# A minibinder against a META domain-containing protein

The starting design is a 69-residue minibinder that lays its fourth strand alongside a strand of the target, a META domain-containing protein from Pseudozobellia sp. WGM2, and rests its helix on the neighboring surface. All structures and binding effects described here are computed, and none has been measured.

Target sequence: MKHLKWLLLSGMLLMLSCNSDDSTTDEETDNKLIGTWELLRHENIDGGSANESPAGESPITITFSPDNNYTGSTQNNEFDGEFENDEQSIILTKFVTTAVSETEWGTTFYNALGESTQENNLNIVLQYAISSDSLFLKYNETRRMLLIQK

Starting binder: MEVEPIEVTAEDDVINLEVRIKLDDGTSYIEPVQLVKENGKYRVDVEPGQMFEVLEIAQEVVDELEAQQ

Folding the sequences together gives this model.
């Protein structure tokens, strides 16, 4: 029994040597989500209908920071929390907001975040993709937000 | 689902709000909501899965309270 554990340990050690730290060290330094993004529109994933940001209203922005915190604002509110991401998903593990009544644009944004909540109801989970200066946040099966890097 | 405020208490920098949530099957329950004032504004930690309708009520309560000041 004890000799079998030693054989497994030797094999595991060789695999650890082949599995050097290359795969994990670049994610934090190359995280393209980090930065400030402005919401431009809500749109259908397959094209067609879109809701553009209104003229004359302060932009909605979100800033993702390297310390895994985010902050943002609408015309009437400020929000912040904690996030995690991998290559495909953003998880907002905390969402704290000021509680001022929103504009229609702000309400649509908050509702989109609410639609992206997983069935466990613990977190906001957004599927995302970054293309050039564009961030796409999918919040349901047919709709996404388009944000532009600032 | 129907959501209505049933109690609001304010003490210093804290608002305690209770909302009644009525489901389509006729059952109901009470959801407690706390807002804490920081830097001159009330803030709330939003439960993501259930509560953006409750956030609208919280926004209205804060607006009414601040209109009284």
């Amino acid at each position: 029994m004890k000799h079998l554990k030693w054989l497994l340990l030797s094999g595991m050690l060789l695999m650890l040597s082949c599995n050097s730290d290359d795969s994990t060290t670049d994610e934090e330094t190359d995280n393209k989500l980090i930065g400030t993004w402005e919401l431009l529109r809500h749109e259908n994933i397959d094209g067609g209908s879109a809701n553009e940001s209104p003229a004359g209203e302060s932009p909605i922005t979100i800033t993702f920071s390297p310390d895994n915190n985010y902050t943002g604002s609408t015309q009437n509110n400020e929000f912040d929390g904690e996030f995690e991401n991998d290559e495909q998903s953003i998880i907002l593990t905390k969402f704290v907001t000021t509680a001022v009544s929103e504009t229609e644009w702000g309400t649509t944004f908050y509702n989109a975040l609410g639609e992206s909540t997983q069935e466990n109801n613990l977190n906001i989970v957004l599927q995302y993709a970054i293309s050039s200066d564009s961030l796409f946040l999918k919040y349901n099966e047919t709709r996404r937000m388009l944000l532009i890097q600032k | 689902m129907e959501v209505e405020p049933i109690e609001v208490t304010a003490e210093d920098d804290v608002i305690n709000l209770e909302v009644r949530i009525k489901l389509d099957d006729g059952t109901s329950y009470i959801e407690p909501v706390q807002l804490v004032k920081e830097n001159g504004k009330y803030r709330v930690d939003v439960e993501p899965g259930q509560m953006f309708e409750v956030l609208e009520i919280a926004q209205e309560v804060v607006d009414e309270l601040e209109a009284q000041q």

The binder's Tyr42, Val44 and Val46 make backbone hydrogen bonds with the target's Ala99, Thr97 and Phe95, and its Arg43 forms a salt bridge with the target's Asp80. A loop carrying Pro48 leads into the helix, which runs from the target's Tyr110 toward its Ser101. Throughout, residue numbers above 69 belong to the target and the rest to the binder. Each step is compared with the working design, the best one so far.

## The loops and the paired strand

The first step is P48A. The proline lies against the target's Thr117, Leu122, Asn123 and Ile124, and its backbone hydrogen-bonds to Thr117. The variant is predicted to bind more weakly and is dropped. Alanine keeps only a glancing contact with Leu122, so the ring probably supplies both contact surface and a stiffer loop.

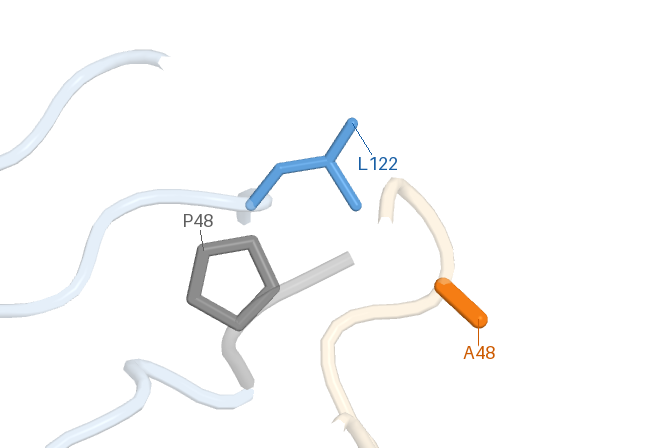
P48A near the target's Leu122, with the old binder laid onto the new pose, the old side chain gray, the new one orange and the target blue. Dashes in these pictures mark polar contacts in a single prediction; the description keeps to bonds found in a majority of the models.

D24N neutralizes a loop aspartate that has no steady contact with the target. Computed binding stays about the same, and Asp24 remains. Asparagine makes no lasting contact either, as suits a position away from the interface.

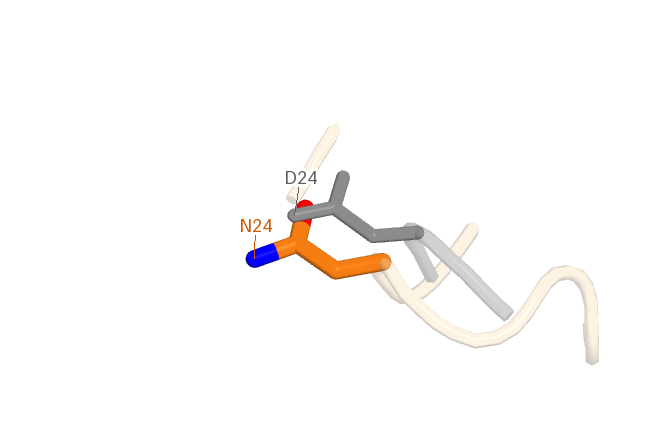
D24N, with the old binder laid onto the new pose and no target residue near enough to draw.

Y42E replaces the strand tyrosine whose backbone pairs with the target's Ala99. Computed binding goes down sharply, and the replacement is discarded. The variant cannot be placed reliably on the target. Glutamate has the same backbone atoms, so the contacts leave this unexplained; perhaps the aromatic ring helps hold the binder's own strand in shape.

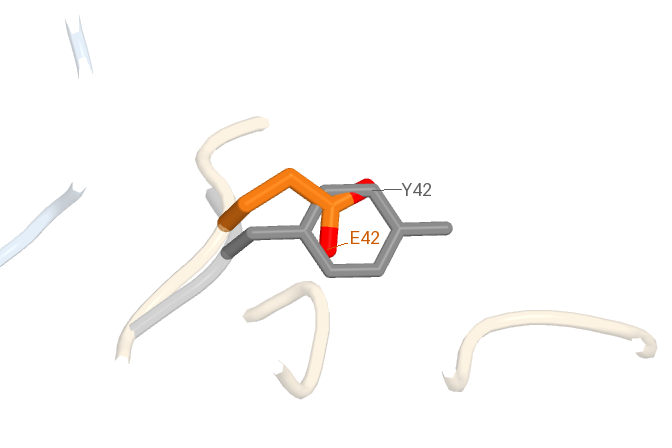
Y42E, with no target residue within drawing range.

## The helix along the target

L55V shortens a leucine that rests on the target's Thr97 and Tyr110. This is expected to hurt, so leucine stays. Valine still reaches both residues, although Pro48 loses its hydrogen bond to Thr117. A shorter, beta-branched side chain probably fills the space less well, and it is less comfortable in a helix.

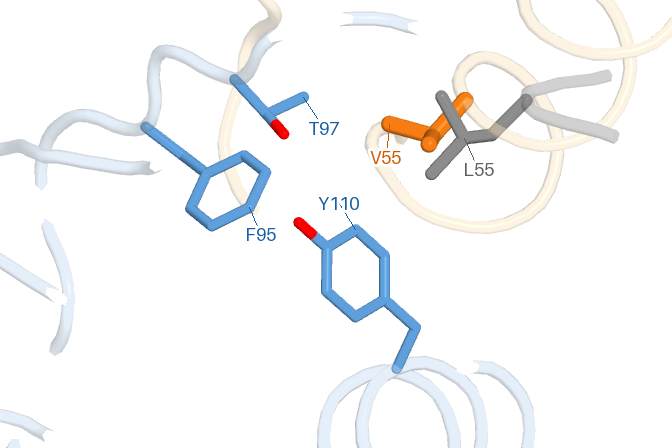
L55V among the target's Phe95, Thr97 and Tyr110.

Further along, Q59E puts a charge on a glutamine that contacts the target's Ala99, Val100 and Ser101 and hydrogen-bonds to the Val100 backbone. Predicted binding hardly moves, and glutamine is retained. Glutamate keeps Ala99 and Val100 but loses Ser101 and the hydrogen bond. Meanwhile the binder's Met51 gains contact with Tyr110, and its Phe52 with Asn111, which may offset the loss.

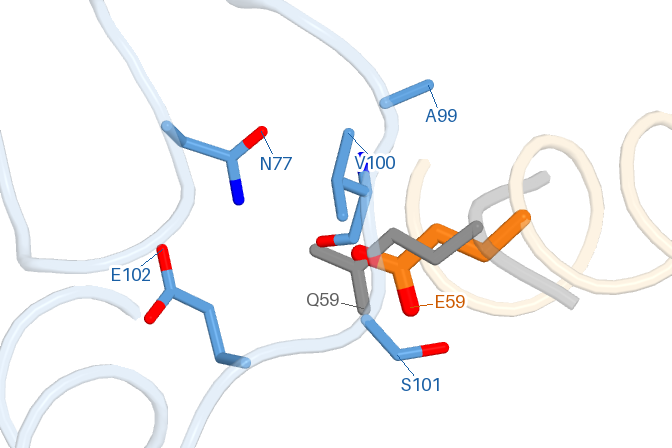
Q59E with the target's Asn77, Ala99, Val100, Ser101 and Glu102.

F52Y adds a hydroxyl to the ring that sits against the target's Tyr110, Leu113 and Gly114. The variant is predicted to bind about as well as the working design and is not adopted. Tyrosine touches Asn111 and Gly114, giving up Tyr110 and Leu113, and the Pro48 hydrogen bond disappears. The ring seems able to shift along the target's helix at little cost.

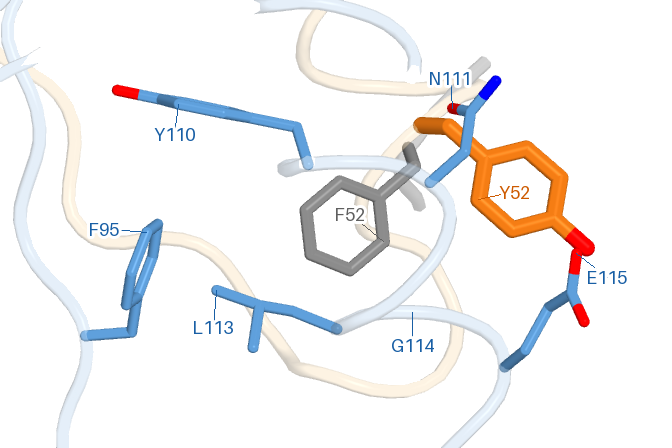
F52Y beside the target's Phe95, Tyr110, Asn111, Leu113, Gly114 and Glu115.

A58P replaces a helix alanine that only grazes the target's Ala99. The design is predicted to bind far more weakly, and alanine stays. No dependable binding arrangement emerges. Proline lacks the amide hydrogen a helix needs, so it probably distorts the segment that presents Leu55 and Gln59.

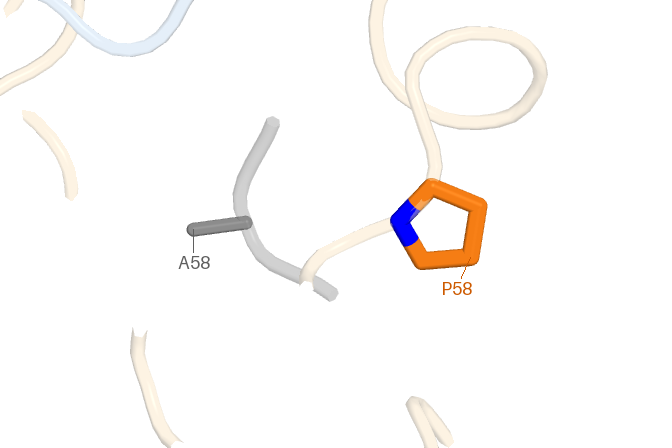
A58P, with the variant laid onto the earlier design's pose and no target residue near enough to show.

E60K reverses the charge of a helix glutamate with no steady partner on the target. Computed binding is essentially unchanged. Lysine finds no partner either, and Pro48 again loses its hydrogen bond. Since that bond can vanish without a penalty, its loss alone is unlikely to explain the L55V result.

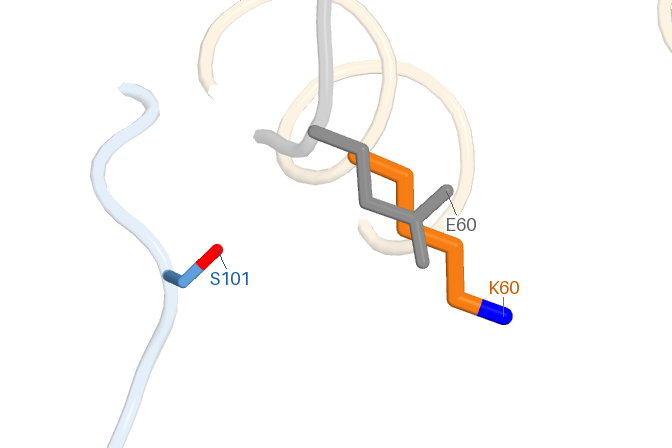
E60K near the target's Ser101.

E60L offers a hydrophobic side chain in place of the same unengaged glutamate. It is expected neither to help nor to hurt. Leucine also stays clear of the target, apparently with no surface to bury against, and the Pro48 hydrogen bond is once more absent.

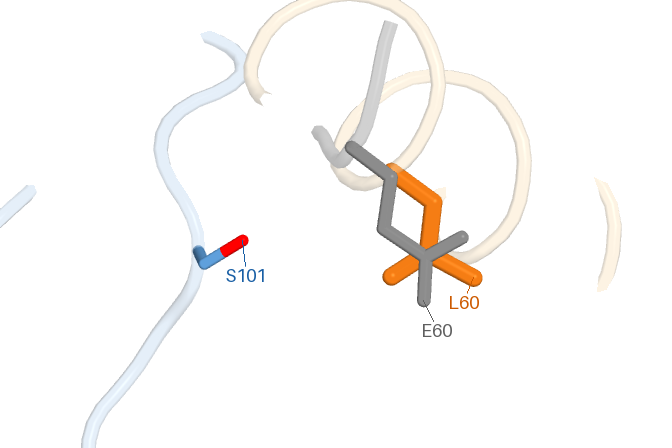
E60L, with the target's Ser101 drawn.

E60N puts a short, neutral amide there. Again predicted binding holds level, so the working design keeps Glu60. Asparagine makes no steady contact, while Pro48 slips away from the target's Leu122. Indifference to such varied chemistry suggests that position 60 faces solvent.

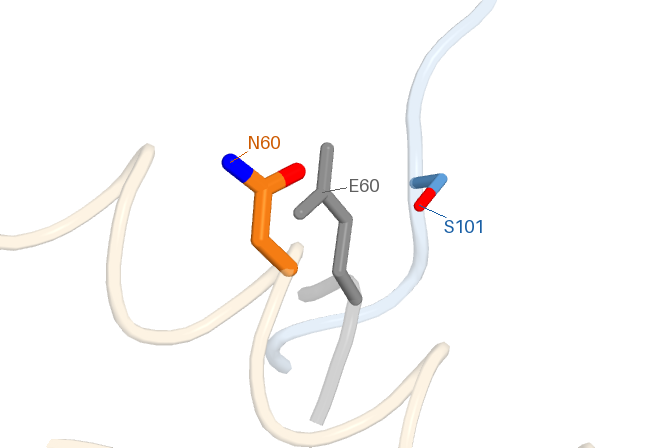
E60N and the target's Ser101.

## Side chains of the strand, and a distant loop

D45E lengthens an aspartate that lies against the target's Val96. The variant is predicted to bind more tightly and becomes the working design. Glutamate keeps Val96 and also reaches Lys94. The extra methylene likely lets it lie across both, with its negative charge near the lysine, although no salt bridge is seen.

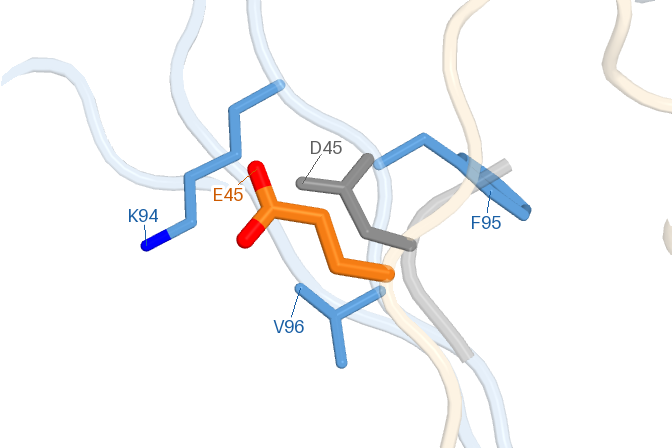
D45E opposite the target's Lys94, Phe95 and Val96.

Next door, V44K replaces the valine whose backbone pairs with the target's Thr97. Computed binding goes down, and valine is kept. The backbone pairing survives and Arg43 gains contact with Val96, but Met51 loses Ile124 and Gln59 loses Ser101. Those changes at separate points on the helix suggest that a long, charged side chain disturbs how the helix sits against the strand.

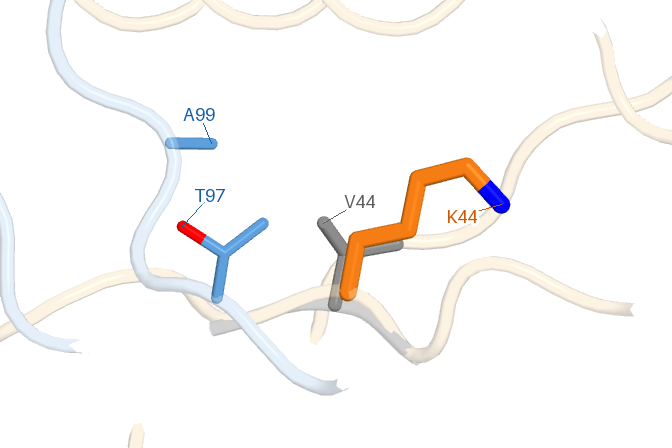
V44K with the target's Thr97 and Ala99.

D24N now returns on the design carrying Glu45, where the aspartate still has no steady target contact. It makes no appreciable difference to predicted binding and is left out. The asparagine remains out of contact, as before.

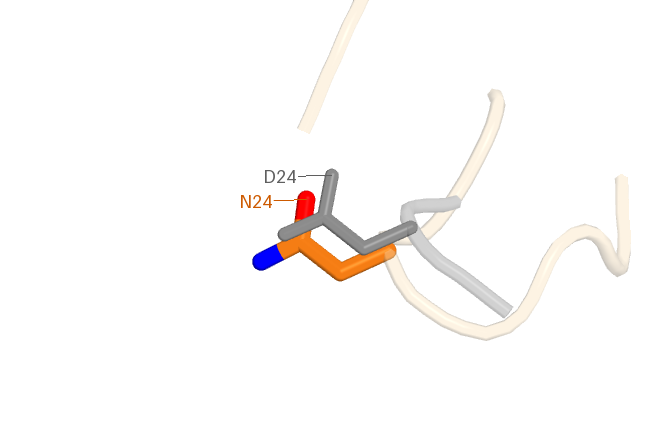
D24N in the Glu45 design, with no target residue close enough to draw.

E45W sets a large aromatic ring in place of the glutamate spanning the target's Lys94 and Val96. The replacement is expected to hurt, and Glu45 stays. Tryptophan touches the same residues, but Met51 loses Phe95 and Ile124 while Phe52 takes them up. Losing the charge near Lys94, or this rearrangement, may be responsible. Across aspartate, glutamate and tryptophan, reach combined with negative charge seems to suit the site best.

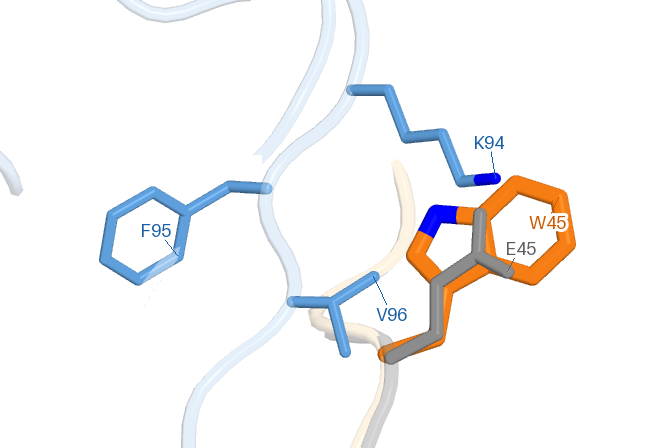
E45W against the target's Lys94, Phe95 and Val96.

## The start of the helix and the salt bridge

F52V trims the phenylalanine, which in the current working design contacts only the target's Gly114. Computed binding goes up, and Val52 is carried forward with Glu45. Valine touches Asn111, while the binder's Met51 gains Tyr110 and gives up Ile124. With tyrosine having made no difference earlier, the ring looks dispensable, and removing its bulk may let the helix settle better.

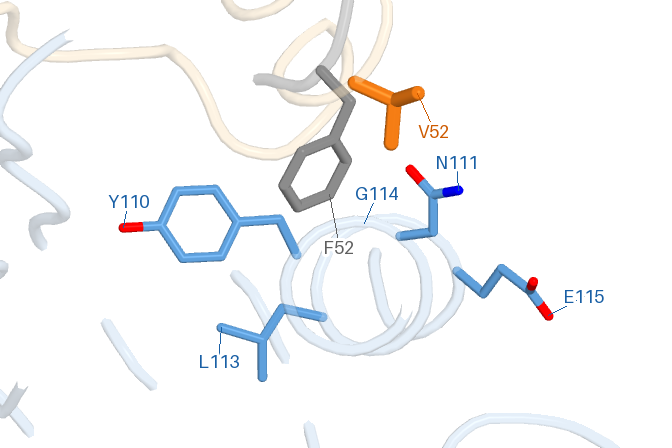
F52V along the target's Tyr110, Asn111, Leu113, Gly114 and Glu115.

R43P replaces the arginine that forms the salt bridge with the target's Asp80 and rests on Thr97 and Thr98. The result is predicted to bind much more weakly and is rejected. Proline merely brushes Val96, Thr97 and Thr98, and a new contact between Leu55 and Ala99 does not compensate. The salt bridge is gone, but proline probably also strains the strand, so the two costs cannot be separated.

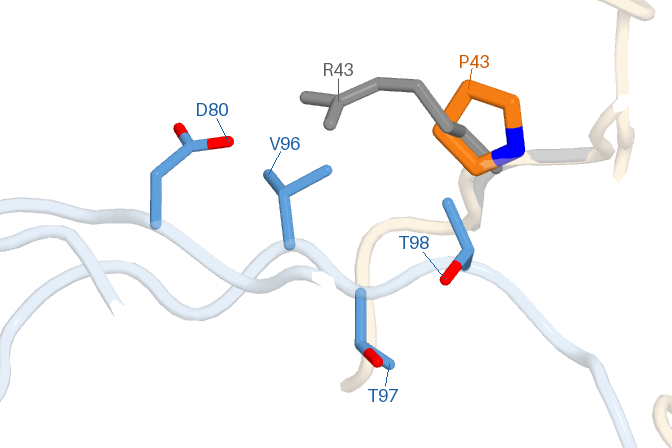
R43P facing the target's Asp80, Val96, Thr97 and Thr98.

M51L exchanges the methionine nestled against the target's Phe95, Tyr110 and Leu113. This is expected to help, and it joins the working design. Leucine holds the same partners. In the preceding loop, Pro48 leaves Leu122 and gains Thr93 and Lys94, while Gly49 forms a backbone hydrogen bond with Leu122. A less flexible, branched side chain may seat the start of the helix so that the loop can make this bond.

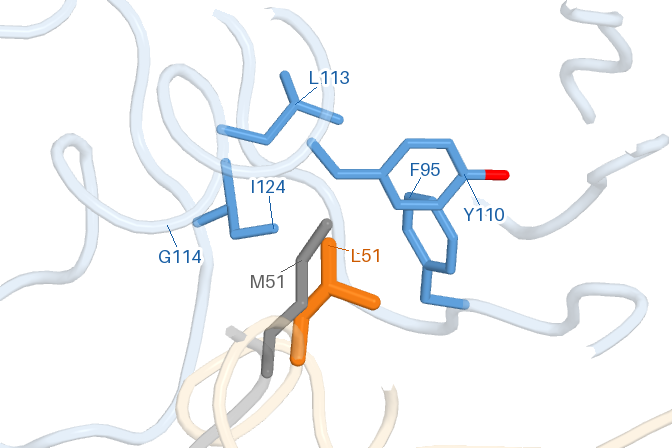
M51L amid the target's Phe95, Tyr110, Leu113, Gly114 and Ile124.

## The whole interface

The best design overall is D45E+M51L+F52V. It is predicted to bind far more tightly than the start, and its modelled interface is confident.

Final binder: MEVEPIEVTAEDDVINLEVRIKLDDGTSYIEPVQLVKENGKYRVEVEPGQLVEVLEIAQEVVDELEAQQ

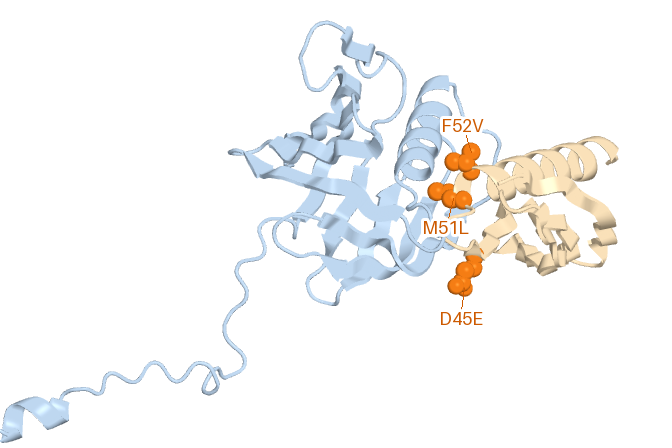
The final complex, with the target pale blue, the binder pale orange and the side chains that differ from the start as orange spheres.

The predictions favor a binder that pairs an unbroken strand with the target's Phe95, Thr97 and Ala99. On that strand they favor tyrosine at 42 and valine at 44, arginine at 43 for Asp80, and glutamate at 45 to span Lys94 and Val96. In the loop, proline at 48 supplies contact surface, and Gly49 bonds to the Leu122 backbone.

On the helix, the favored arrangement has leucines at 51 and 55 covering the patch around the target's Phe95, Thr97, Tyr110 and Leu113, with a compact valine at 52. Gln59 and Asp63 add hydrogen bonds at Val100 and Ser101, though glutamate is tolerated at 59 and position 63 is untested. Positions 24 and 60 accept every replacement tried. The predictions argue against proline at 43 or 58, glutamate at 42, lysine at 44, tryptophan at 45, and smaller side chains at 48 or 55.